Tuning an antibody against GFA

A lysine on a loop of the glutathione-dependent formaldehyde-activating protein, GFA, stood out in this binding site, with the starting antibody's heavy chain gathered around it. Nearby lay a lysine-bearing second loop and a patch of cysteines and phenylalanines. The binder was an Fv, the paired variable domains of an antibody. All structures and binding verdicts here are predictions, and none was tested by experiment.

Target: MKTIHKGACLCGEIRFTVATPLGAGDVCHCVQCRKWTGHQFANTEVPRAALSIEGEQHLKWFHSSNKVRRGFCNHCGSSLFFDPIDTVKHQWIGIALGAFESPTHTKINLHIFTAEKGDYYEITDGAKQNDY

Starting antibody: VH: EVQLEESGPELVRPGTSVKISCKASGYTFTKSYIGWVKQRPGHGFEWIGDISPGEGVTTNNEKFRGKAILTADTSSSTAYMQLSSLTSEDSAVYFCARLGYLDFFVDYWGQGTSVTVSS VL: DIVLTQAAFSNPVTLGASASISCRSSKSLVRPGVPTSLYWYLQKPGQSPQLLIYQVSNRFSGAPDRFSGSGSGTDFTLRISRVEAEDVGVYYCAQDLDDIWTFGGGTKLEIK

Co-folded model of the target and the binder:
Amino acid sequence: MKTIHKGACLCGEIRFTVATPLGAGDVCHCVQCRKWTGHQFANTEVPRAALSIEGEQHLKWFHSSNKVRRGFCNHCGSSLFFDPIDTVKHQWIGIALGAFESPTHTKINLHIFTAEKGDYYEITDGAKQNDY
Amino acid sequence: EVQLEESGPELVRPGTSVKISCKASGYTFTKSYIGWVKQRPGHGFEWIGDISPGEGVTTNNEKFRGKAILTADTSSSTAYMQLSSLTSEDSAVYFCARLGYLDFFVDYWGQGTSVTVSS
Amino acid sequence: DIVLTQAAFSNPVTLGASASISCRSSKSLVRPGVPTSLYWYLQKPGQSPQLLIYQVSNRFSGAPDRFSGSGSGTDFTLRISRVEAEDVGVYYCAQDLDDIWTFGGGTKLEIK
């Protein structure tokens, strides 16, 4: 199965490819993710070796902790990457599902941090929910 | 519910080894680290090290190099710590703990495993 | 290693009063552009620790709003307003600035 998935930020200055089928998506409802993206953060984790980025000079990083940085476009603000800093321990990077071009051939199958979910919406897709 | 269930108390002889288990549930085991912490009366908590279960990569406190070996079995969602060459200084309560999924800070702890080393 | 220093006991407090618990670091925990990784845990008698505060001042999910954290650099404080009987236990600060976790010696909250 040959699979290349493509995506970009809103303004197109950051473009990326993922050279592997996409795993299932999960949605984080924590306060940090909601403040960062303006809503729940739907993402998929991909192997670092499968990800190629063009326009990386436009990519800016916010270190949300000693262990995680969050990548976004310095021009349009698109939230793109959830990136553990220790790349030896974490061979994956999280990518916003909304930044991929269709078709993704994946679906959301998990919600996490639902104990911190905003009060203004319901989760209705029937996927598994973890409080944390 | 995030839960970490540790194996039961151990009474062991000096110079032997012991292996403590920590079974995780309520989250995706391979997405978080499992850390290990030692608590002795009057000494507070000491960090031993942690493991990334999916990758098998460990980080150890230098003070525990050669003392503690961390492993994980993803098929059973269980982390292990083996303590070797036991002395009375190893008598303690040992906790496993989850390093939180998003920011990798310790958010949930096991119930603790008491290890007593006596001759 | 970064040493976190706490007094072994808080000043005894009456139920409903405020309590403050201090933590002093041997080295500044500031790293420019990064939130300070200072945590507070409560270990109730016979229980495992539970996370109350992360990154100095953020309450962890489920932590009561009467707990608040503050401080910077080397000096940090956990404040408990309206102390309740269930708040009895030992409070630990912790940090992981250099990927080596260290913990304070713990401060026992006493109610008189």
């Amino acid at each position: 199965m040959k699979t290349i998935h493509k995506g970009a930020c809103l303004c197109g200055e950051i473009r990326f490819t993922v050279a592997t089928p996409l795993g299932a998506g999960d949605v984080c409802h924590c306060v940090q993710c909601r403040k960062w993206t303006g809503h729940q953060f739907a993402n998929t984790e991909v192997p670092r070796a499968a990800l190629s980025i063009e326009g990386e000079q436009h990519l800016k990083w916010f270190h949300s902790s000693n262990k995680v940085r969050r990548g976004f476009c310095n021009h349009c603000g698109s939230s793109l990457f959830f990136d553990p800093i220790d790349t030896v321990k974490h061979q994956w990077i999280g990518i916003a599902l909304g930044a991929f071009e269709s078709p993704t051939h994946t679906k959301i199958n998990l919600h996490i941090f639902t104990a911190e979910k905003g009060d203004y919406y319901e989760i209705t897709d029937g996927a598994k929910q973890n409080d944390y | 519910e995030v839960q970490l269930e540790e194996s039961g108390p151990e009474l062991v002889r000096p110079g032997t080894s012991v292996k403590i288990s920590c079974k995780a549930s309520g989250y995706t085991f391979t997405k978080s680290y499992i850390g290990w912490v030692k608590q002795r009366p009057g000494h507070g908590f000491e960090w031993i090290g942690d493991i990334s279960p999916g990758e098998g990569v460990t980080t150890n406190n230098e003070k525990f190099r050669g003392k503690a070996i961390l492993t994980a079995d993803t098929s059973s969602s269980t982390a292990y710590m083996q303590l070797s060459s036991l002395t009375s200084e190893d008598s303690a309560v040992y906790f496993c703990a989850r390093l939180g999924y998003l920011d990798f800070f310790v958010d949930y702890w096991g119930q603790g495993t008491s290890v007593t080393v006596s001759s | 290693d970064i040493v976190l220093t706490q007094a072994a006991f808080s000043n005894p407090v009456t139920l409903g009063a405020s309590a403050s618990i201090s933590c002093r670091s041997s080295k500044s925990l500031v790293r420019p552009g990064v939130p300070t990784s200072l945590y507070w845990y409560l270990q109730k008698p016979g229980q495992s620790p539970q996370l109350l505060i992360y990154q100095v001042s953020n309450r962890f999910s489920g932590a009561p709003d009467r707990f608040s954290g503050s401080g910077s650099g080397t000096d940090f404080t956990l404040r408990i307003s309206r102390v309740e009987a269930e708040d009895v236990g030992v409070y630990y600060c912790a940090q992981d600035l250099d990927d080596i976790w260290t913990f304070g010696g713990g401060t026992k909250l006493e109610i008189k």

Heavy and light chain residues carry the prefixes H: and L:, and target residues have none. Numbering runs sequentially along each chain. Each design was built on the best one so far, the incumbent, and compared with it.

The first design was H:V57R/L:L97D. H:Val57 rested against that prominent lysine, Lys89, while L:Leu97 only grazed Asn66. Predicted affinity held steady, and the starting antibody remained the incumbent. The arginine lay along Val88 and Gln91 and hydrogen bonded to the Val88 backbone, while the aspartate stayed marginal. H:Thr59 lost its bond to Lys89, so gains and losses may have cancelled.

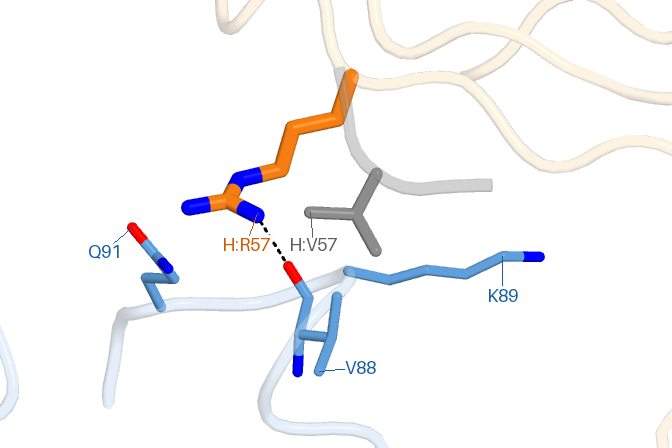
H:V57R beside Val88, Lys89 and Gln91, with the old side chain gray, the new one orange and target residues blue. Each close-up shows one of several predicted models, with close polar atoms joined by dashes; the text goes by what most predictions agree on, which may be fewer bonds.

In H:G26H/H:F104E, the glycine had been at the fringe near Asn130, and the phenylalanine had packed against Lys67 and His90. The pair was predicted to be harmless but no help, and was dropped. The histidine remained peripheral. The glutamate gave up His90, kept Lys67 and hydrogen bonded to Ser65, a polar contact that perhaps made up for the missing ring.

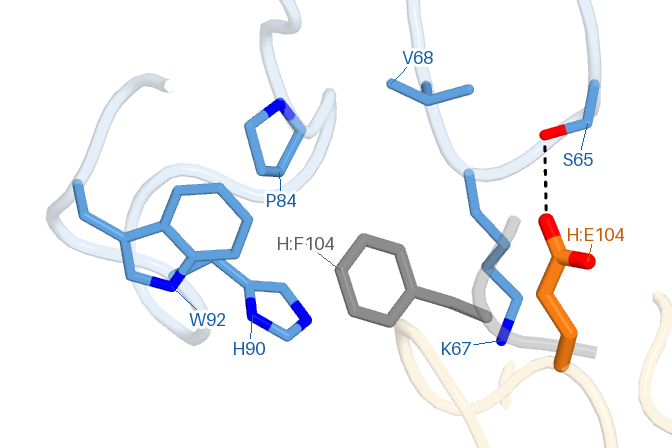
H:F104E with Ser65, Lys67, His90 and neighboring target residues.

H:G26Y/L:P35H changed the same glycine, along with a CDR-L1 proline that sat against Ser64. The predicted effect was neutral. The tyrosine merely brushed Lys128 and Asn130, and the histidine hovered by Gln32, Ser64 and Ser65. Neither ring found a surface to settle on, which probably explains why the extra bulk bought nothing.

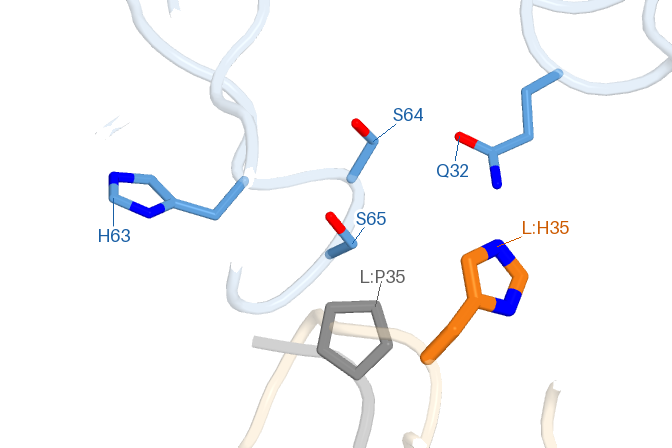
L:P35H near Gln32, His63, Ser64 and Ser65.

L:D96I replaced a CDR-L3 aspartate that formed a salt bridge with Lys67. By the model, this design was about as likely to bind as the incumbent, which stayed. The isoleucine packed against the same lysine. A lysine offers a greasy stalk as well as a charged tip, and either contact seemed to serve.

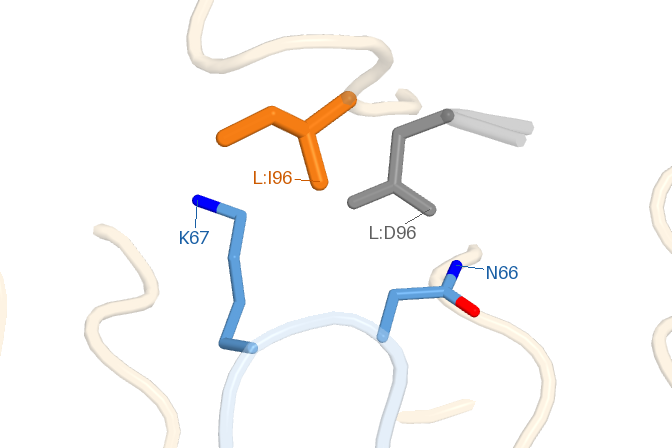
L:D96I next to Asn66 and Lys67.

Next came H:Y27F, which removed the hydroxyl from a CDR-H1 tyrosine that skimmed Asn130. Predicted affinity rose, and this became the incumbent. The phenylalanine made only faint contact with Asn130 and Tyr132. Elsewhere, H:Glu55 gained a hydrogen bond to Trp92 and L:Pro35 met Ser65, while L:Phe60 left Tyr132. The local contacts do not explain the gain, though a small shift in how the antibody sat might.

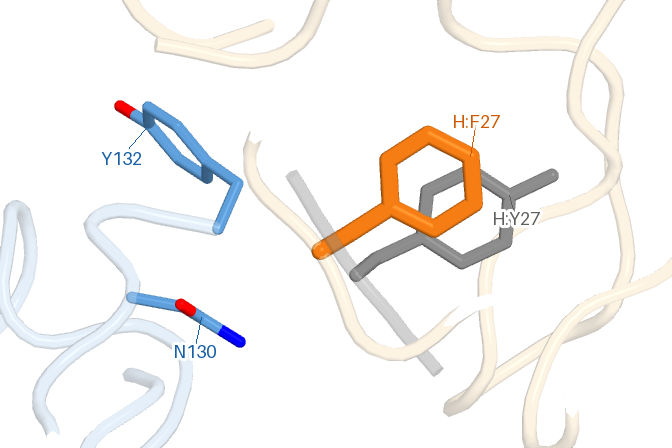
H:Y27F with Asn130 and Tyr132.

L:R31N altered a CDR-L1 arginine that had no consistent contact with the target. The edit was predicted to be harmful and was discarded. The asparagine scarcely reached Asn66, and the new contacts of H:Glu55 and L:Pro35 disappeared, as did a hydrogen bond from L:Asp96 to Asn66. The arginine may have been holding the surrounding loops in position.

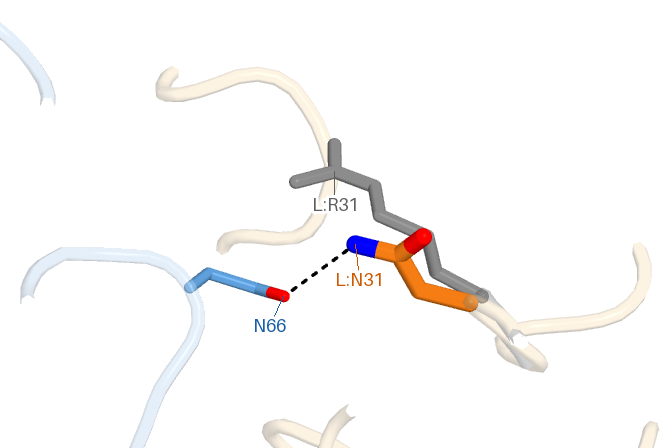
L:R31N near Asn66.

H:Y33D/H:L102Y edited two central residues. H:Tyr33 packed on Lys89 and His90 and hydrogen bonded to the latter, while H:Leu102, in CDR-H3, lay against Cys28, Cys30, Phe82 and Phe113. Predicted affinity increased sharply, giving a new incumbent. The aspartate kept a bond to His90, and H:Ser52 and H:Glu55 closed in on Lys89. The new tyrosine packed on Cys30, Phe82 and Phe113. A small acid plausibly suited the basic loop, and a ring the aromatic patch, but the credit could not be divided.

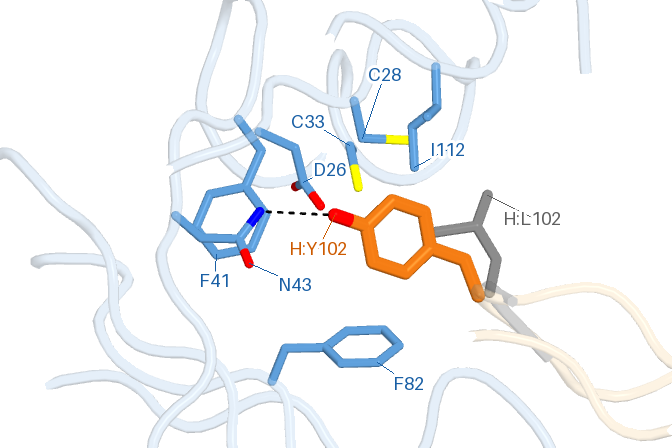
H:L102Y among Asp26, Cys28, Cys33, Phe41, Asn43, Phe82 and Ile112.

H:Y101D/H:D103Y swapped the residues flanking that tyrosine. H:Tyr101 had hydrogen bonded to Glu45 and packed on Trp92 and Ile112, and H:Asp103 had bonded to Gln32 and touched Ser65. The predicted effect was positive, and both edits were carried forward. H:Tyr103 covered Cys30, Gln32 and Phe113 and bonded to Glu116, while H:Tyr102 gained a bond to Asp26. However, H:Asp101 sat near the like charges of Asp26 and Glu45, and H:Lys31 lost its salt bridge to Glu45. The new aromatic contacts may have outweighed those costs, although neither edit was tried alone.

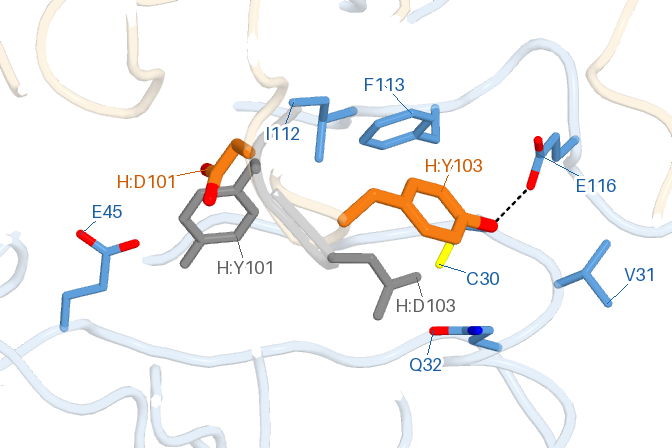
H:Y101D/H:D103Y with Cys30, Gln32, Glu45, Ile112, Phe113, Glu116 and Val31.

In H:Y108R/L:D98G, the tyrosine had leaned on Tyr132 at the target's C-terminus, and the aspartate had lacked a regular partner. Predicted affinity stayed level, so neither edit was kept. The arginine took over the packing on Tyr132, as its flat guanidinium group can do against a ring, and the glycine just grazed Lys67.

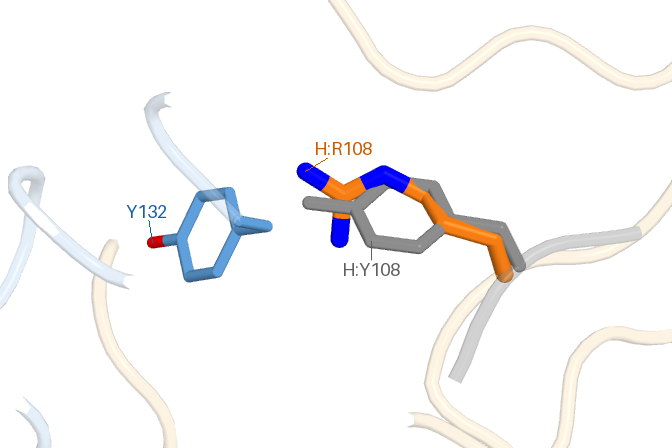
H:Y108R against Tyr132.

H:D33A trimmed away the carboxylate that hydrogen bonded to His90. Predicted affinity fell, and the aspartate stayed. Alanine made no lasting contact, H:Ser52 came away from Lys89, and H:Glu55 lost a bond to the Gln91 backbone. Since both tyrosine and aspartate had bonded to His90, a polar group reaching that histidine appeared to help secure the whole loop.

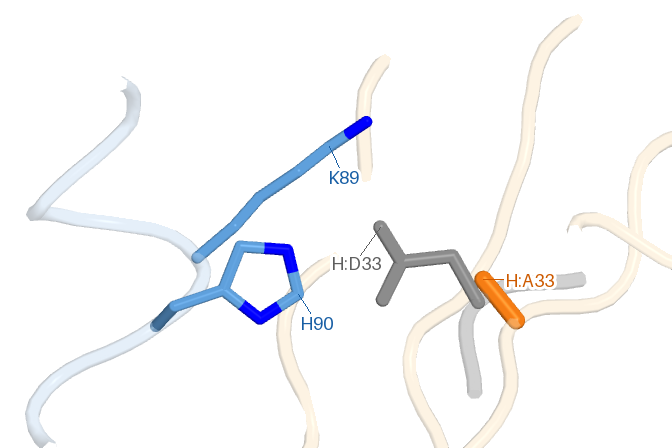
H:D33A facing Lys89 and His90.

H:F104M revisited the phenylalanine, which by now packed on Lys67, Val68, His90 and Trp92. The model found binding neither more nor less likely, and the incumbent stood. Methionine kept all those partners and added Pro84, although H:Tyr102 traded Phe113 for Phe41. A long, flexible side chain could apparently fill this space about as well as a ring.

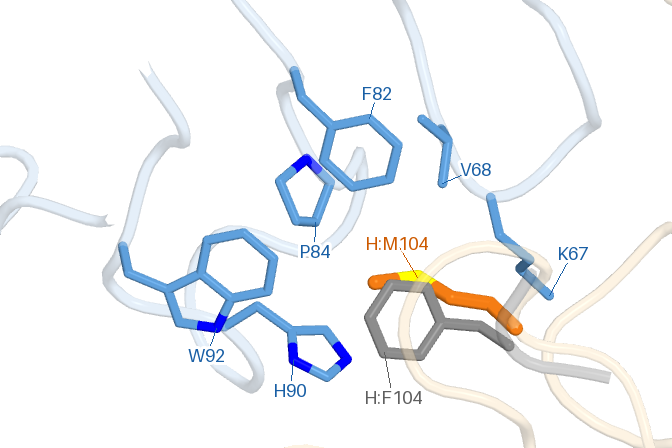
H:F104M among Lys67, Val68, Phe82, Pro84, His90 and Trp92.

H:F104L/L:D96H changed that phenylalanine together with the light chain aspartate, which now hydrogen bonded to Asn66. Predicted affinity decreased steeply, and the design was rejected. Leucine touched Ser65 and Lys67 but lost Val68, His90 and Trp92. Histidine kept the backbone bond to Asn66, lost the other, and packed on Lys67. Each position had tolerated other substitutions, so the cause could have been either of these side chains or the disturbance of both sides of Lys67 at once.

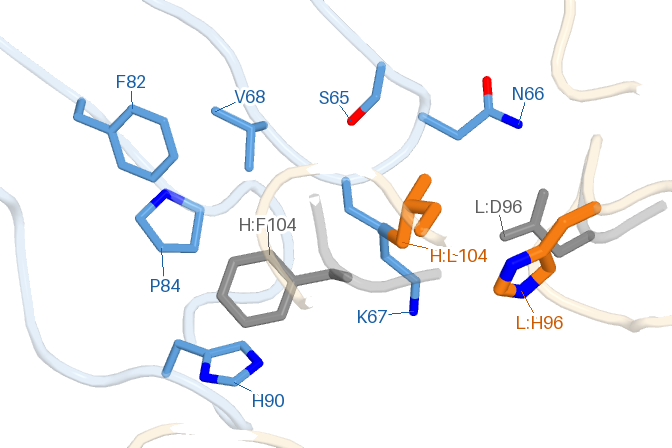
H:F104L/L:D96H with Ser65, Asn66, Lys67, Val68, Phe82, Pro84 and His90.

L:S37T added a methyl group to a serine that hydrogen bonded to Asn66. By the model, the design was less likely to bind, so serine was retained. Threonine packed against Asn66 without forming the bond, and no other contact changed. Its branch probably kept the hydroxyl from pointing the right way.

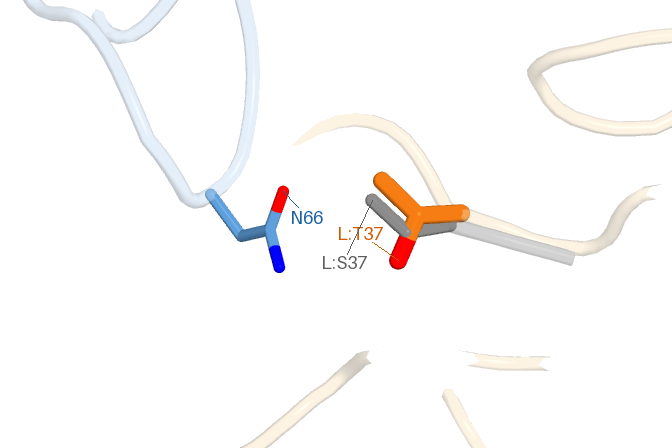
L:S37T beside Asn66.

L:G33D put a charge on a CDR-L1 glycine that lay at the margin, near His63. The predicted effect was negligible, and the edit was set aside. The aspartate was equally remote. H:Tyr103 lost Cys30, Gln32 and Glu116 while gaining a backbone bond to Ser65, which suggested that its exact placement was not critical.

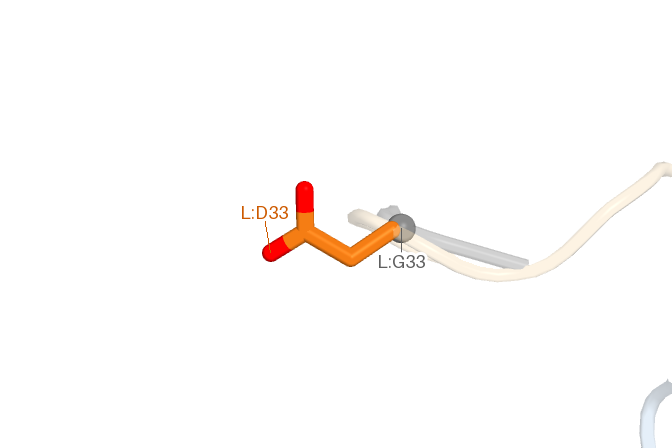
L:G33D, with no target residue close enough to be drawn.

H:K31H replaced the CDR-H1 lysine that formed a salt bridge with Asp26. Predicted affinity was essentially unchanged, and the lysine stayed. Histidine hydrogen bonded to the same aspartate, so a neutral donor may have been enough there.

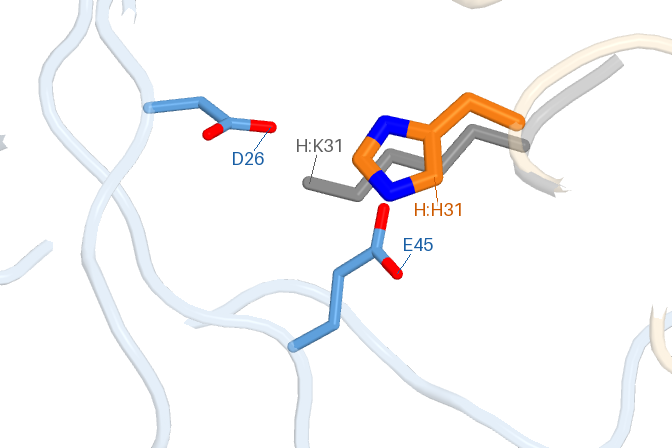
H:K31H with Asp26 and Glu45.

The best design overall carried H:Y27F/H:Y33D/H:Y101D/H:L102Y/H:D103Y and an unchanged light chain. It was predicted to bind far better than the starting antibody, with a confidently modelled interface.

Final antibody: VH: EVQLEESGPELVRPGTSVKISCKASGFTFTKSDIGWVKQRPGHGFEWIGDISPGEGVTTNNEKFRGKAILTADTSSSTAYMQLSSLTSEDSAVYFCARLGDYYFFVDYWGQGTSVTVSS VL: DIVLTQAAFSNPVTLGASASISCRSSKSLVRPGVPTSLYWYLQKPGQSPQLLIYQVSNRFSGAPDRFSGSGSGTDFTLRISRVEAEDVGVYYCAQDLDDIWTFGGGTKLEIK

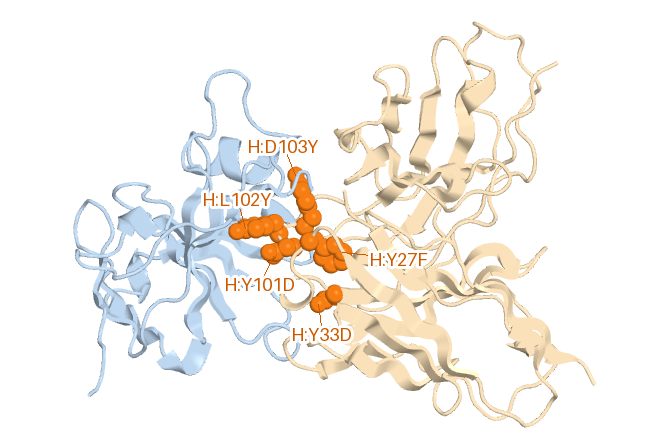
The final complex, with the target pale blue, the binder pale orange and side chains that differ from the start as orange spheres.

The predictions favor a binder that grips the Lys89 and His90 loop with polar groups. In the best design, H:Asp33 bonded to His90, while H:Asp50, H:Ser52 and H:Thr59 surrounded Lys89. They also favor aromatic side chains over the patch of cysteines and phenylalanines, with hydroxyls that reach its polar rim: H:Tyr102 to Asp26 and Asn43, and H:Tyr103 to Glu116. Both tyrosines arrived with partner edits, so their separate worth is uncertain, and H:Asp101 may be a tolerated liability. Phenylalanine or methionine at H:104 suits the surface between Lys67 and Trp92, and phenylalanine is preferred to tyrosine at H:27.

On the light chain, the model favors keeping L:Ser37 for its bond to Asn66, and L:Arg31 despite its lack of steady contact. It argues against alanine at H:33, threonine at L:37, and leucine at H:104 combined with histidine at L:96. Adding bulk or charge at fringe positions such as H:26 and L:33 brought no predicted benefit.